Scientist: I want to learn what makes a nanobody better against this target, starting from one parent sequence and taking each substitution in turn. The target is a cytotoxin from an unclassified Chloroflexota bacterium, possibly just one domain of it.
Target sequence: MKTVRVLVQPREAEVVRRLAPDPKKRVRAVLNALQDDPRLGEPLIGDLLGLWKVPVGQYRVVYRSRRRLVEIVSVGPRETIYIDLIRERRARGKG
Starting nanobody: QVQLVETGGGLVQPGGSLRLSCTASGFDVDLYEMTWYRQAPGKQRELVAVILNLNGRTNYTDSVRGRFTISRDNTKNMVYLQMNSLKPEDTAVYYCNVPELGSWGQGTQVTVSS
How does the starting design sit?

Colleague: Everything we discuss here, structures and binding effects alike, is computed, not measured. In the model, the nanobody lies mainly against target helices, with a nearby strand and loop at the edge.

CDR1 supplies the charge. The binder's D28 forms salt bridges with the target's K24 and R28, and its D30 forms another with the target's R28. The backbone of G26 hydrogen-bonds to the target's R17. Beside them, the binder's L31 rests against the target's A13 and V16, and its Y32 against P10 and A13.

In CDR2, the N53 side chain hydrogen-bonds to the backbone of the target's V6, while L54 sits among the target's V6, L31, N32 and Q35. From CDR3, L101 covers the target's P10.

Scientist: The first mutant carries two substitutions, L52Y in CDR2 and E100Y in CDR3. How does it compare?

Colleague: It ranks worse, so the parent sequence stays. L52 only grazes the target's R5, and E100 lightly meets V8 and P10. The mutant's placement is uncertain, so any new tyrosine contacts can't be read. Two bulky aromatics may suit these edges poorly, but the pair doesn't show which one matters.

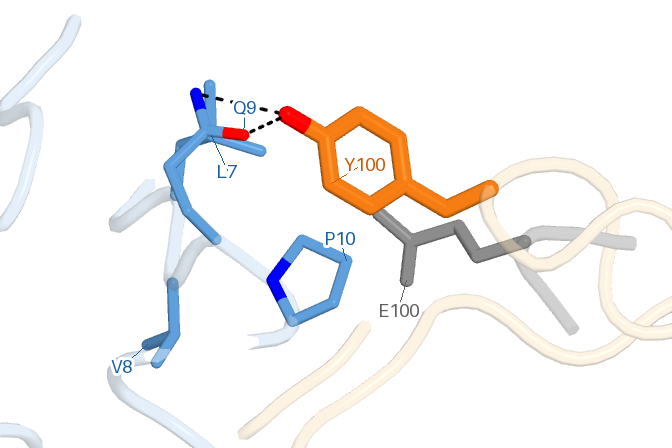
E100Y in close-up, with the old side chain in gray, the new one in orange and the target's L7, V8, Q9 and P10 in blue. In every panel, a dashed line is a polar contact in that particular model; the text follows the consensus of the predictions, so the two can differ.

Scientist: Next is G56N, also in CDR2. What does swapping glycine for a larger polar residue do?

Colleague: The predicted effect is strongly negative, and the parent sequence is kept. G56 has no steady contact with the target, and the model doesn't settle on a reliable position for the mutant. The contacts therefore don't explain the loss. Asparagine does add a side chain where there was none, which the loop may not tolerate.

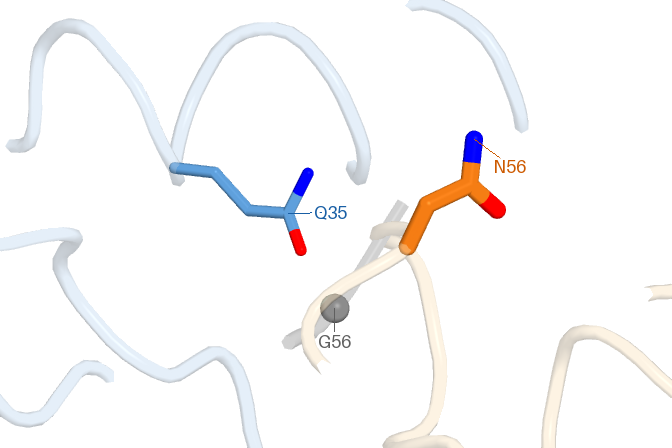
G56N laid onto the earlier design's pose, with the target's Q35.

Scientist: Then a double mutant: F27S in CDR1 with L54F in CDR2.

Colleague: This one underperforms in silico, and the parent sequence is unchanged. F27 has only slight contact with the target's R17, whereas L54 is buried against the target's V6, L31, N32 and Q35. The mutant's pose is too uncertain to show what replaces those contacts. Serine gives up greasy surface and phenylalanine adds bulk, but the result can't be assigned to either.

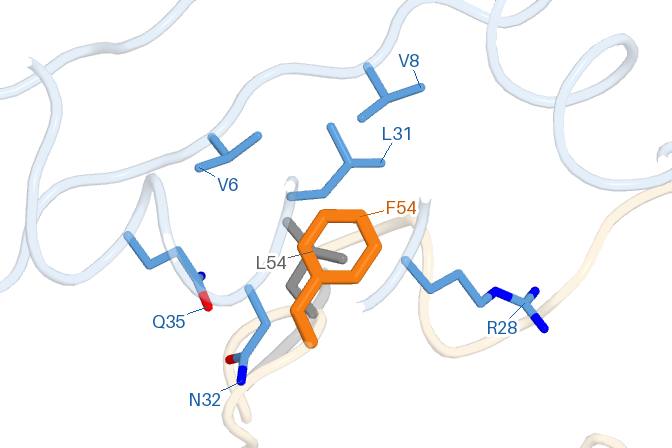
L54F in close-up, with the target's V6, V8, R28, L31, N32 and Q35.

Scientist: What about G26R together with L31G, both in CDR1?

Colleague: The pair is expected to hurt badly, so the parent sequence remains. G26 offers a backbone hydrogen bond to the target's R17, and the binder's L31 packs against the target's A13 and V16. No trustworthy arrangement emerges for the mutant. Arginine would bring positive charge towards a positive residue, and glycine would remove the leucine's greasy side chain. Either could contribute, and the double mutant can't separate them.

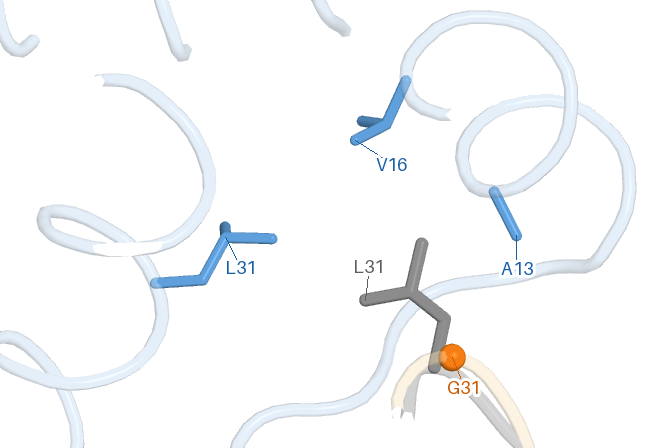
L31G laid onto the earlier design's pose, with the target's A13, V16 and L31.

Scientist: N53T, in CDR2, keeps a polar side chain. How does it rank?

Colleague: Far worse, leaving the parent sequence in place. The N53 side chain hydrogen-bonds to the backbone of the target's V6. The model is unsure how the threonine mutant sits, so whether that bond survives is unknown. Threonine is polar too, but it is a different shape and lacks asparagine's amide, which is probably what matters here.

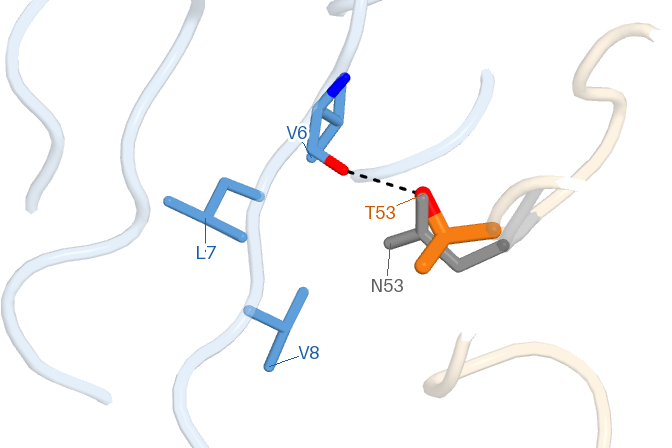
N53T in close-up, with the target's V6, L7 and V8.

Scientist: Now L54F alone, without the change at position 27.

Colleague: The single substitution is predicted to be strongly harmful, and the parent sequence holds. This isolates the position: leucine is favored over phenylalanine. L54 nestles against the target's V6, L31, N32 and Q35, and the mutant gives no dependable replacement for that packing. Both residues are hydrophobic, so the likelier problem is the size or shape of the ring.

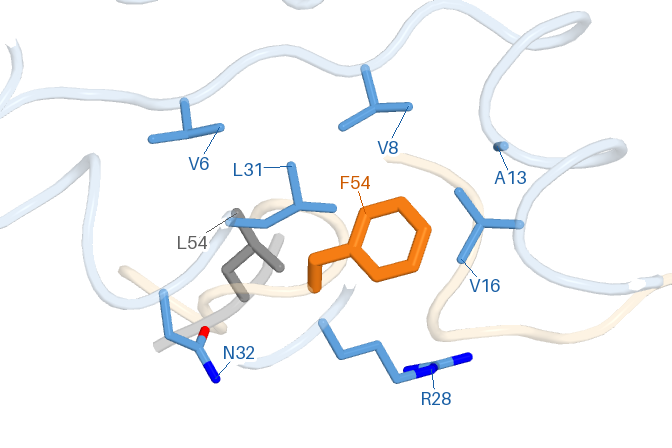
L54F as a single substitution, with the target's V6, V8, A13, V16, R28, L31 and N32.

Scientist: D28N, in CDR1, changes little in size but removes a charge. What follows?

Colleague: A large predicted loss, with the parent sequence retained. D28 packs on the target's R17 and R28 and forms salt bridges with K24 and R28. Asparagine is close to the same size but neutral, so it can't form those salt bridges. That is a plausible reason for the drop, though the mutant's own pose is not reliable.

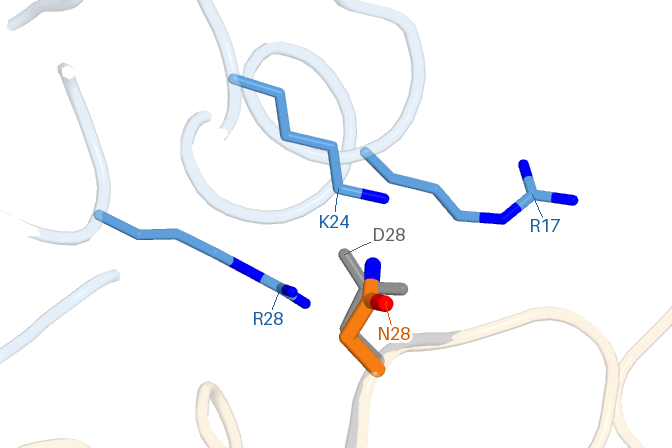
D28N laid onto the earlier design's pose, with the target's R17, K24 and R28.

Scientist: R57K, at the end of CDR2, preserves the positive charge. Does it matter?

Colleague: It ranks far worse, and the parent sequence carries on. R57 makes only slight contact with the target's R5, and the lysine version has no well-defined placement. Net charge is the same, so charge alone can't account for the result, and the contacts don't either.

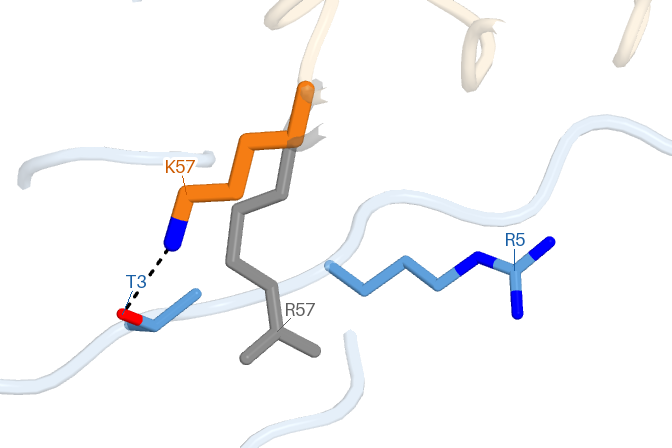
R57K in close-up, with the target's T3 and R5.

Scientist: L101I, in CDR3, exchanges one greasy residue for its isomer.

Colleague: It underperforms in silico, so the parent sequence stands. L101 packs against the target's P10. Isoleucine is equally hydrophobic but branches closer to the backbone, so shape is the likelier issue. The uncertain pose can't confirm that.

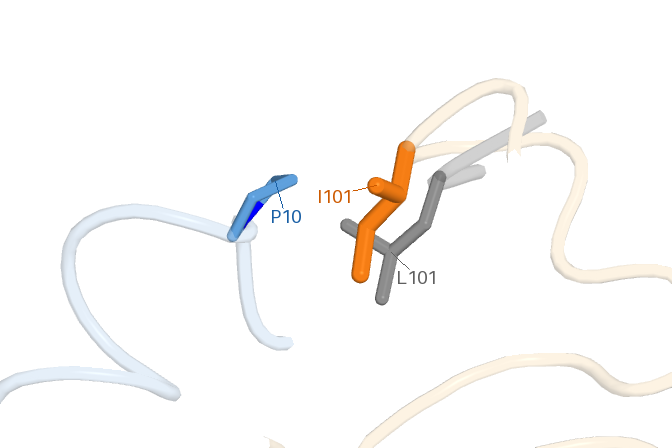
L101I in close-up, with the target's P10.

Scientist: Back to CDR1, with G26D as a single substitution.

Colleague: It ranks better and becomes the new parent sequence. G26 had offered its backbone to the target's R17. In this mutant, D26 lies lightly against the target's E14 and R17. A negative side chain near R17 is a reasonable source of the gain, although E14 is acidic too and the contact is slight.

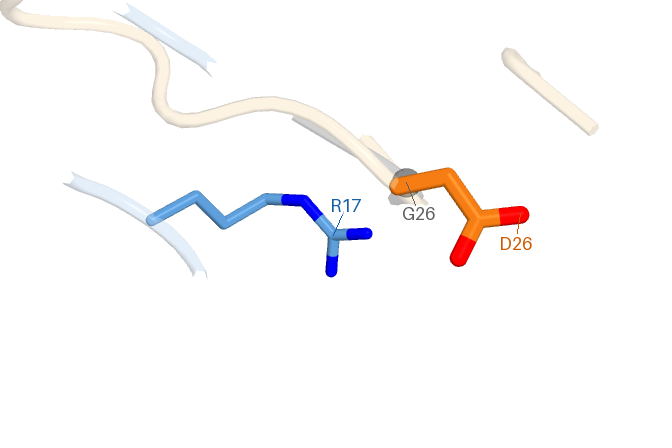
G26D in close-up, with the target's R17.

Scientist: On that new parent, L54D in CDR2 is combined with L101A in CDR3.

Colleague: The predicted effect is strongly negative, and the parent with D26 is kept. L54 packs on the target's V6, L31 and Q35, and L101 on P10. Aspartate puts charge into a greasy site, while alanine shortens the side chain facing P10. Both changes cut hydrophobic surface, but the mutant has no clear pose and the two effects can't be divided.

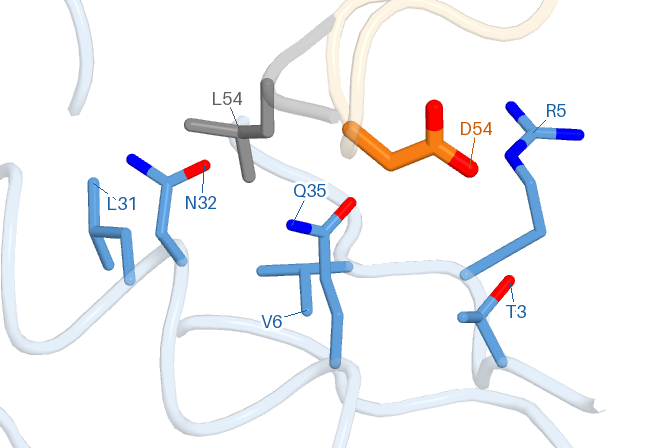
L54D laid onto the earlier design's pose, with the target's T3, R5, V6, L31, N32 and Q35.

Scientist: F27M, in CDR1, swaps an aromatic for a flexible hydrophobic residue. How does it do?

Colleague: It outperforms the parent in silico and replaces it, so the parent sequence now has D26 and M27. Both F27 and M27 touch the target's R17 only lightly. The contacts look the same before and after, so they don't explain the improvement.

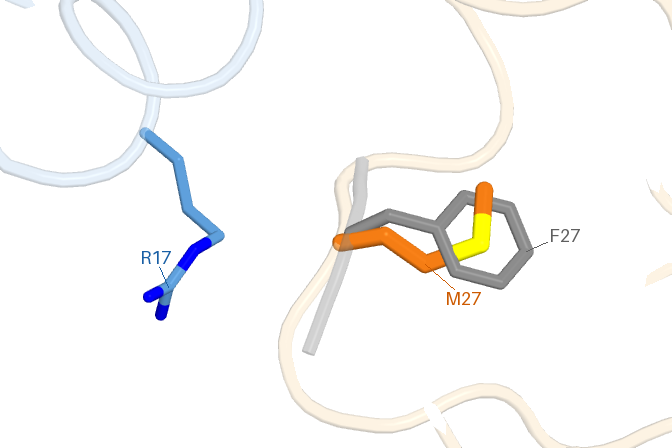
F27M in close-up, with the target's R17.

Scientist: What does N55P do in CDR2?

Colleague: It is expected to hurt severely, so the parent sequence doesn't change. N55 barely meets the target's Q35, while P55 grazes T3, V4, R5 and Q35. L54 gains a backbone-to-backbone hydrogen bond with the target's V6, and R57 gains one to the backbone of T3. However, N53 loses its side-chain bond to the backbone of V6. That loss may outweigh the gains: more contacts don't guarantee a better ranking.

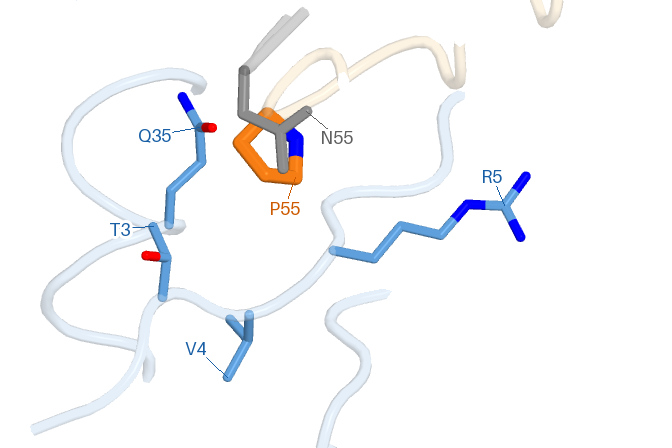
N55P in close-up, with the target's T3, V4, R5 and Q35.

Scientist: D30E, in CDR1, lengthens an acidic side chain by one carbon.

Colleague: It ranks about level with the parent, which is retained. E30 keeps the salt bridge to the target's R28 and adds a hydrogen bond to N32. Meanwhile, D28 loses its own salt bridge with R28. Gain and loss may roughly cancel.

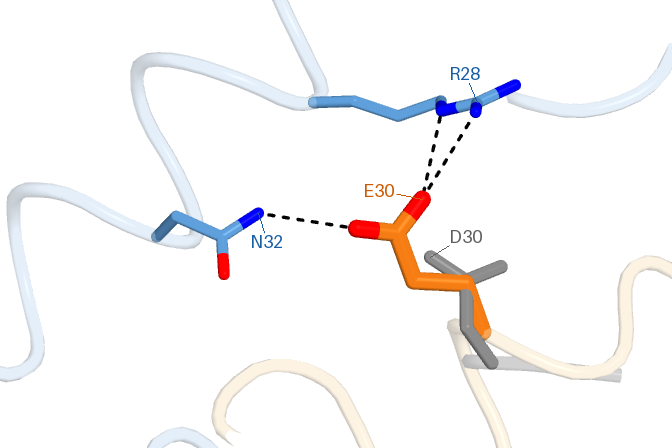
D30E in close-up, with the target's R28 and N32.

Scientist: N53 comes up again, this time as N53L.

Colleague: The mutant ranks far worse, and the parent sequence persists. In this parent, the N53 side chain hydrogen-bonds to the target's R5 and to the backbone of V6. L53 instead packs on V6 and V8, and its backbone bonds to Q35. Nearby, the binder's E33 gains a salt bridge with R5 and L54 gains packing on R28 and N32, but L54 loses V6 and Y32 loses P10. Leucine's side chain can't hydrogen-bond, which is a likely cost here.

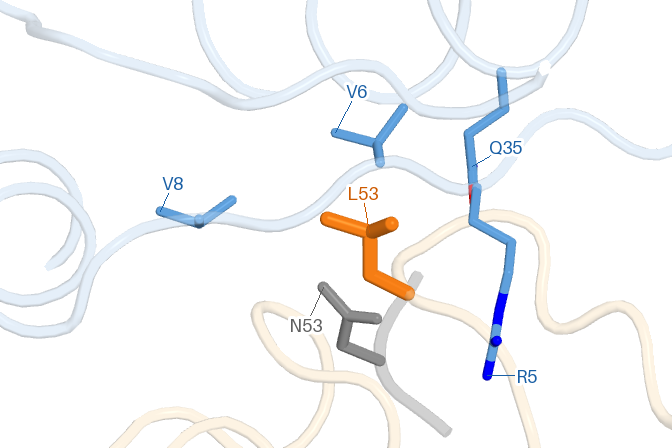
N53L in close-up, with the target's R5, V6, V8 and Q35.

Scientist: D30W in CDR1 is paired with L101I in CDR3. What is the result?

Colleague: The pair ranks worse, so the parent sequence is untouched. W30 packs on the target's V16 and R28, replacing D30's salt bridge with R28. I101 still packs on P10, and the binder's L31 adds contact with V8, but D28 loses its salt bridge with R28. Less charge pairing may explain the decline, though neither substitution can be blamed alone.

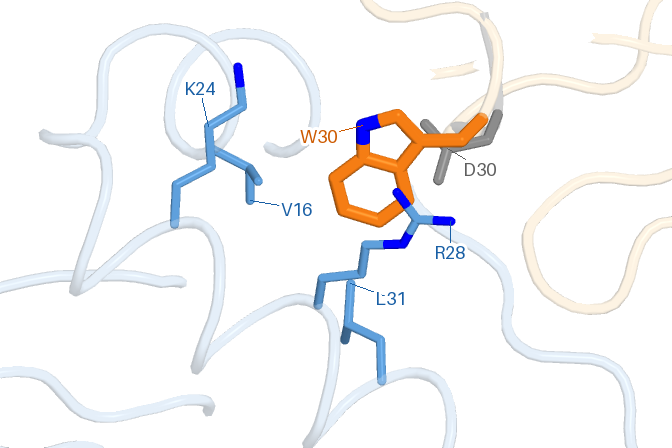
D30W in close-up, with the target's V16, K24, R28 and L31.

Scientist: Positions 52 and 100 return together, as L52R and E100Q.

Colleague: This mutant outperforms the parent and takes its place, adding R52 and Q100 to D26 and M27. R52 packs on the target's R5 despite the like charge, where L52 had only grazed it. Q100 hydrogen-bonds to the backbone of V8, where E100 had touched V8 and P10 lightly. That new bond may help, but the pair doesn't reveal each share.

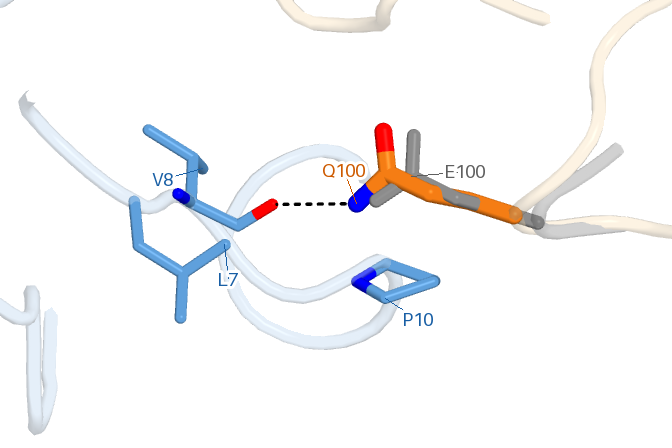
E100Q in close-up, with the target's L7, V8 and P10.

Scientist: And L31V, in CDR1, trims a hydrophobic side chain slightly?

Colleague: The predicted effect is strongly negative, and the parent sequence is kept. The binder's L31 packs on the target's A13 and V16. V31 packs on V8 and A13 instead, losing V16. Valine is still greasy but smaller, so reduced reach is a plausible cause.

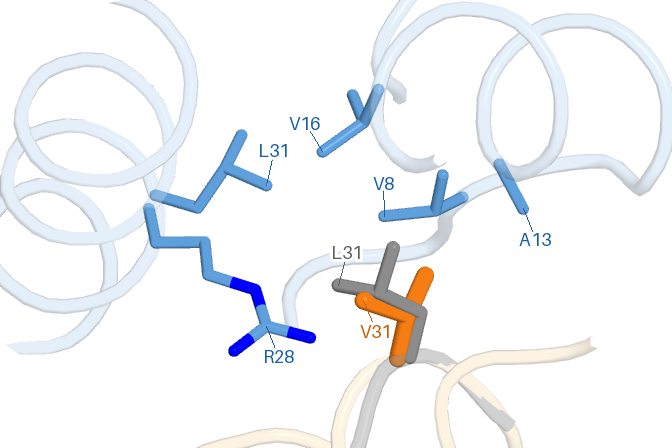
L31V in close-up, with the target's V8, A13, V16, R28 and L31.

Scientist: So which design comes out on top overall?

Colleague: The parent sequence as it now stands, with G26D, F27M, L52R and E100Q. It ranks far better than the starting design, and its modelled interface is confident.
Best design: QVQLVETGGGLVQPGGSLRLSCTASDMDVDLYEMTWYRQAPGKQRELVAVIRNLNGRTNYTDSVRGRFTISRDNTKNMVYLQMNSLKPEDTAVYYCNVPQLGSWGQGTQVTVSS

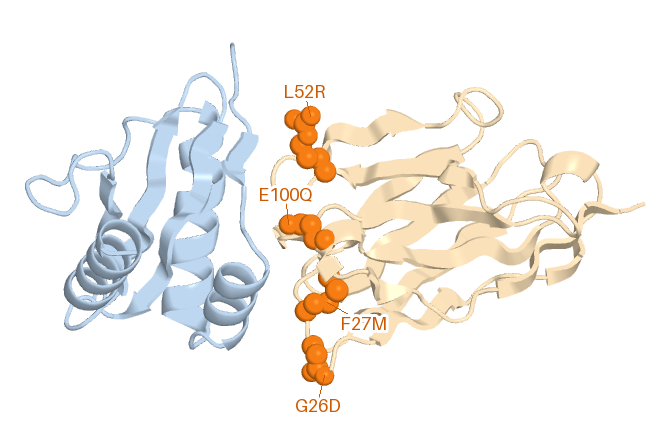
The whole complex, with the target in pale blue, the binder in pale orange and the side chains that differ from the start as orange spheres.

Scientist: What does this target want from a binder?

Colleague: The predictions favor acidic residues in CDR1 facing the target's basic R17, K24 and R28. Keep D28, since neutral asparagine ranks far worse. Position 30 accepts aspartate or glutamate about equally, while tryptophan was seen only in a losing pair. Aspartate at 26 is favored over glycine; arginine there fared badly, but only alongside L31G.

Hydrophobic positions need the right shape as well as greasiness. Leucine is preferred at 31 over valine, at 54 over phenylalanine, and at 101 over isoleucine. Glycine at 31, aspartate at 54 and alanine at 101 also sat in losing mutants, though always in pairs. Methionine at 27 beats phenylalanine for reasons the contacts don't show.

N53 should stay: neither threonine nor leucine replaces its side chain well. R52 and Q100 are favored as a pair, whereas tyrosines at both positions are not. In CDR2, the predictions also favor avoiding proline at 55, asparagine at 56 and lysine at 57, even though those positions touch the target little in the starting design. A residue can matter without an obvious contact, and only a binding experiment could show whether any of this holds.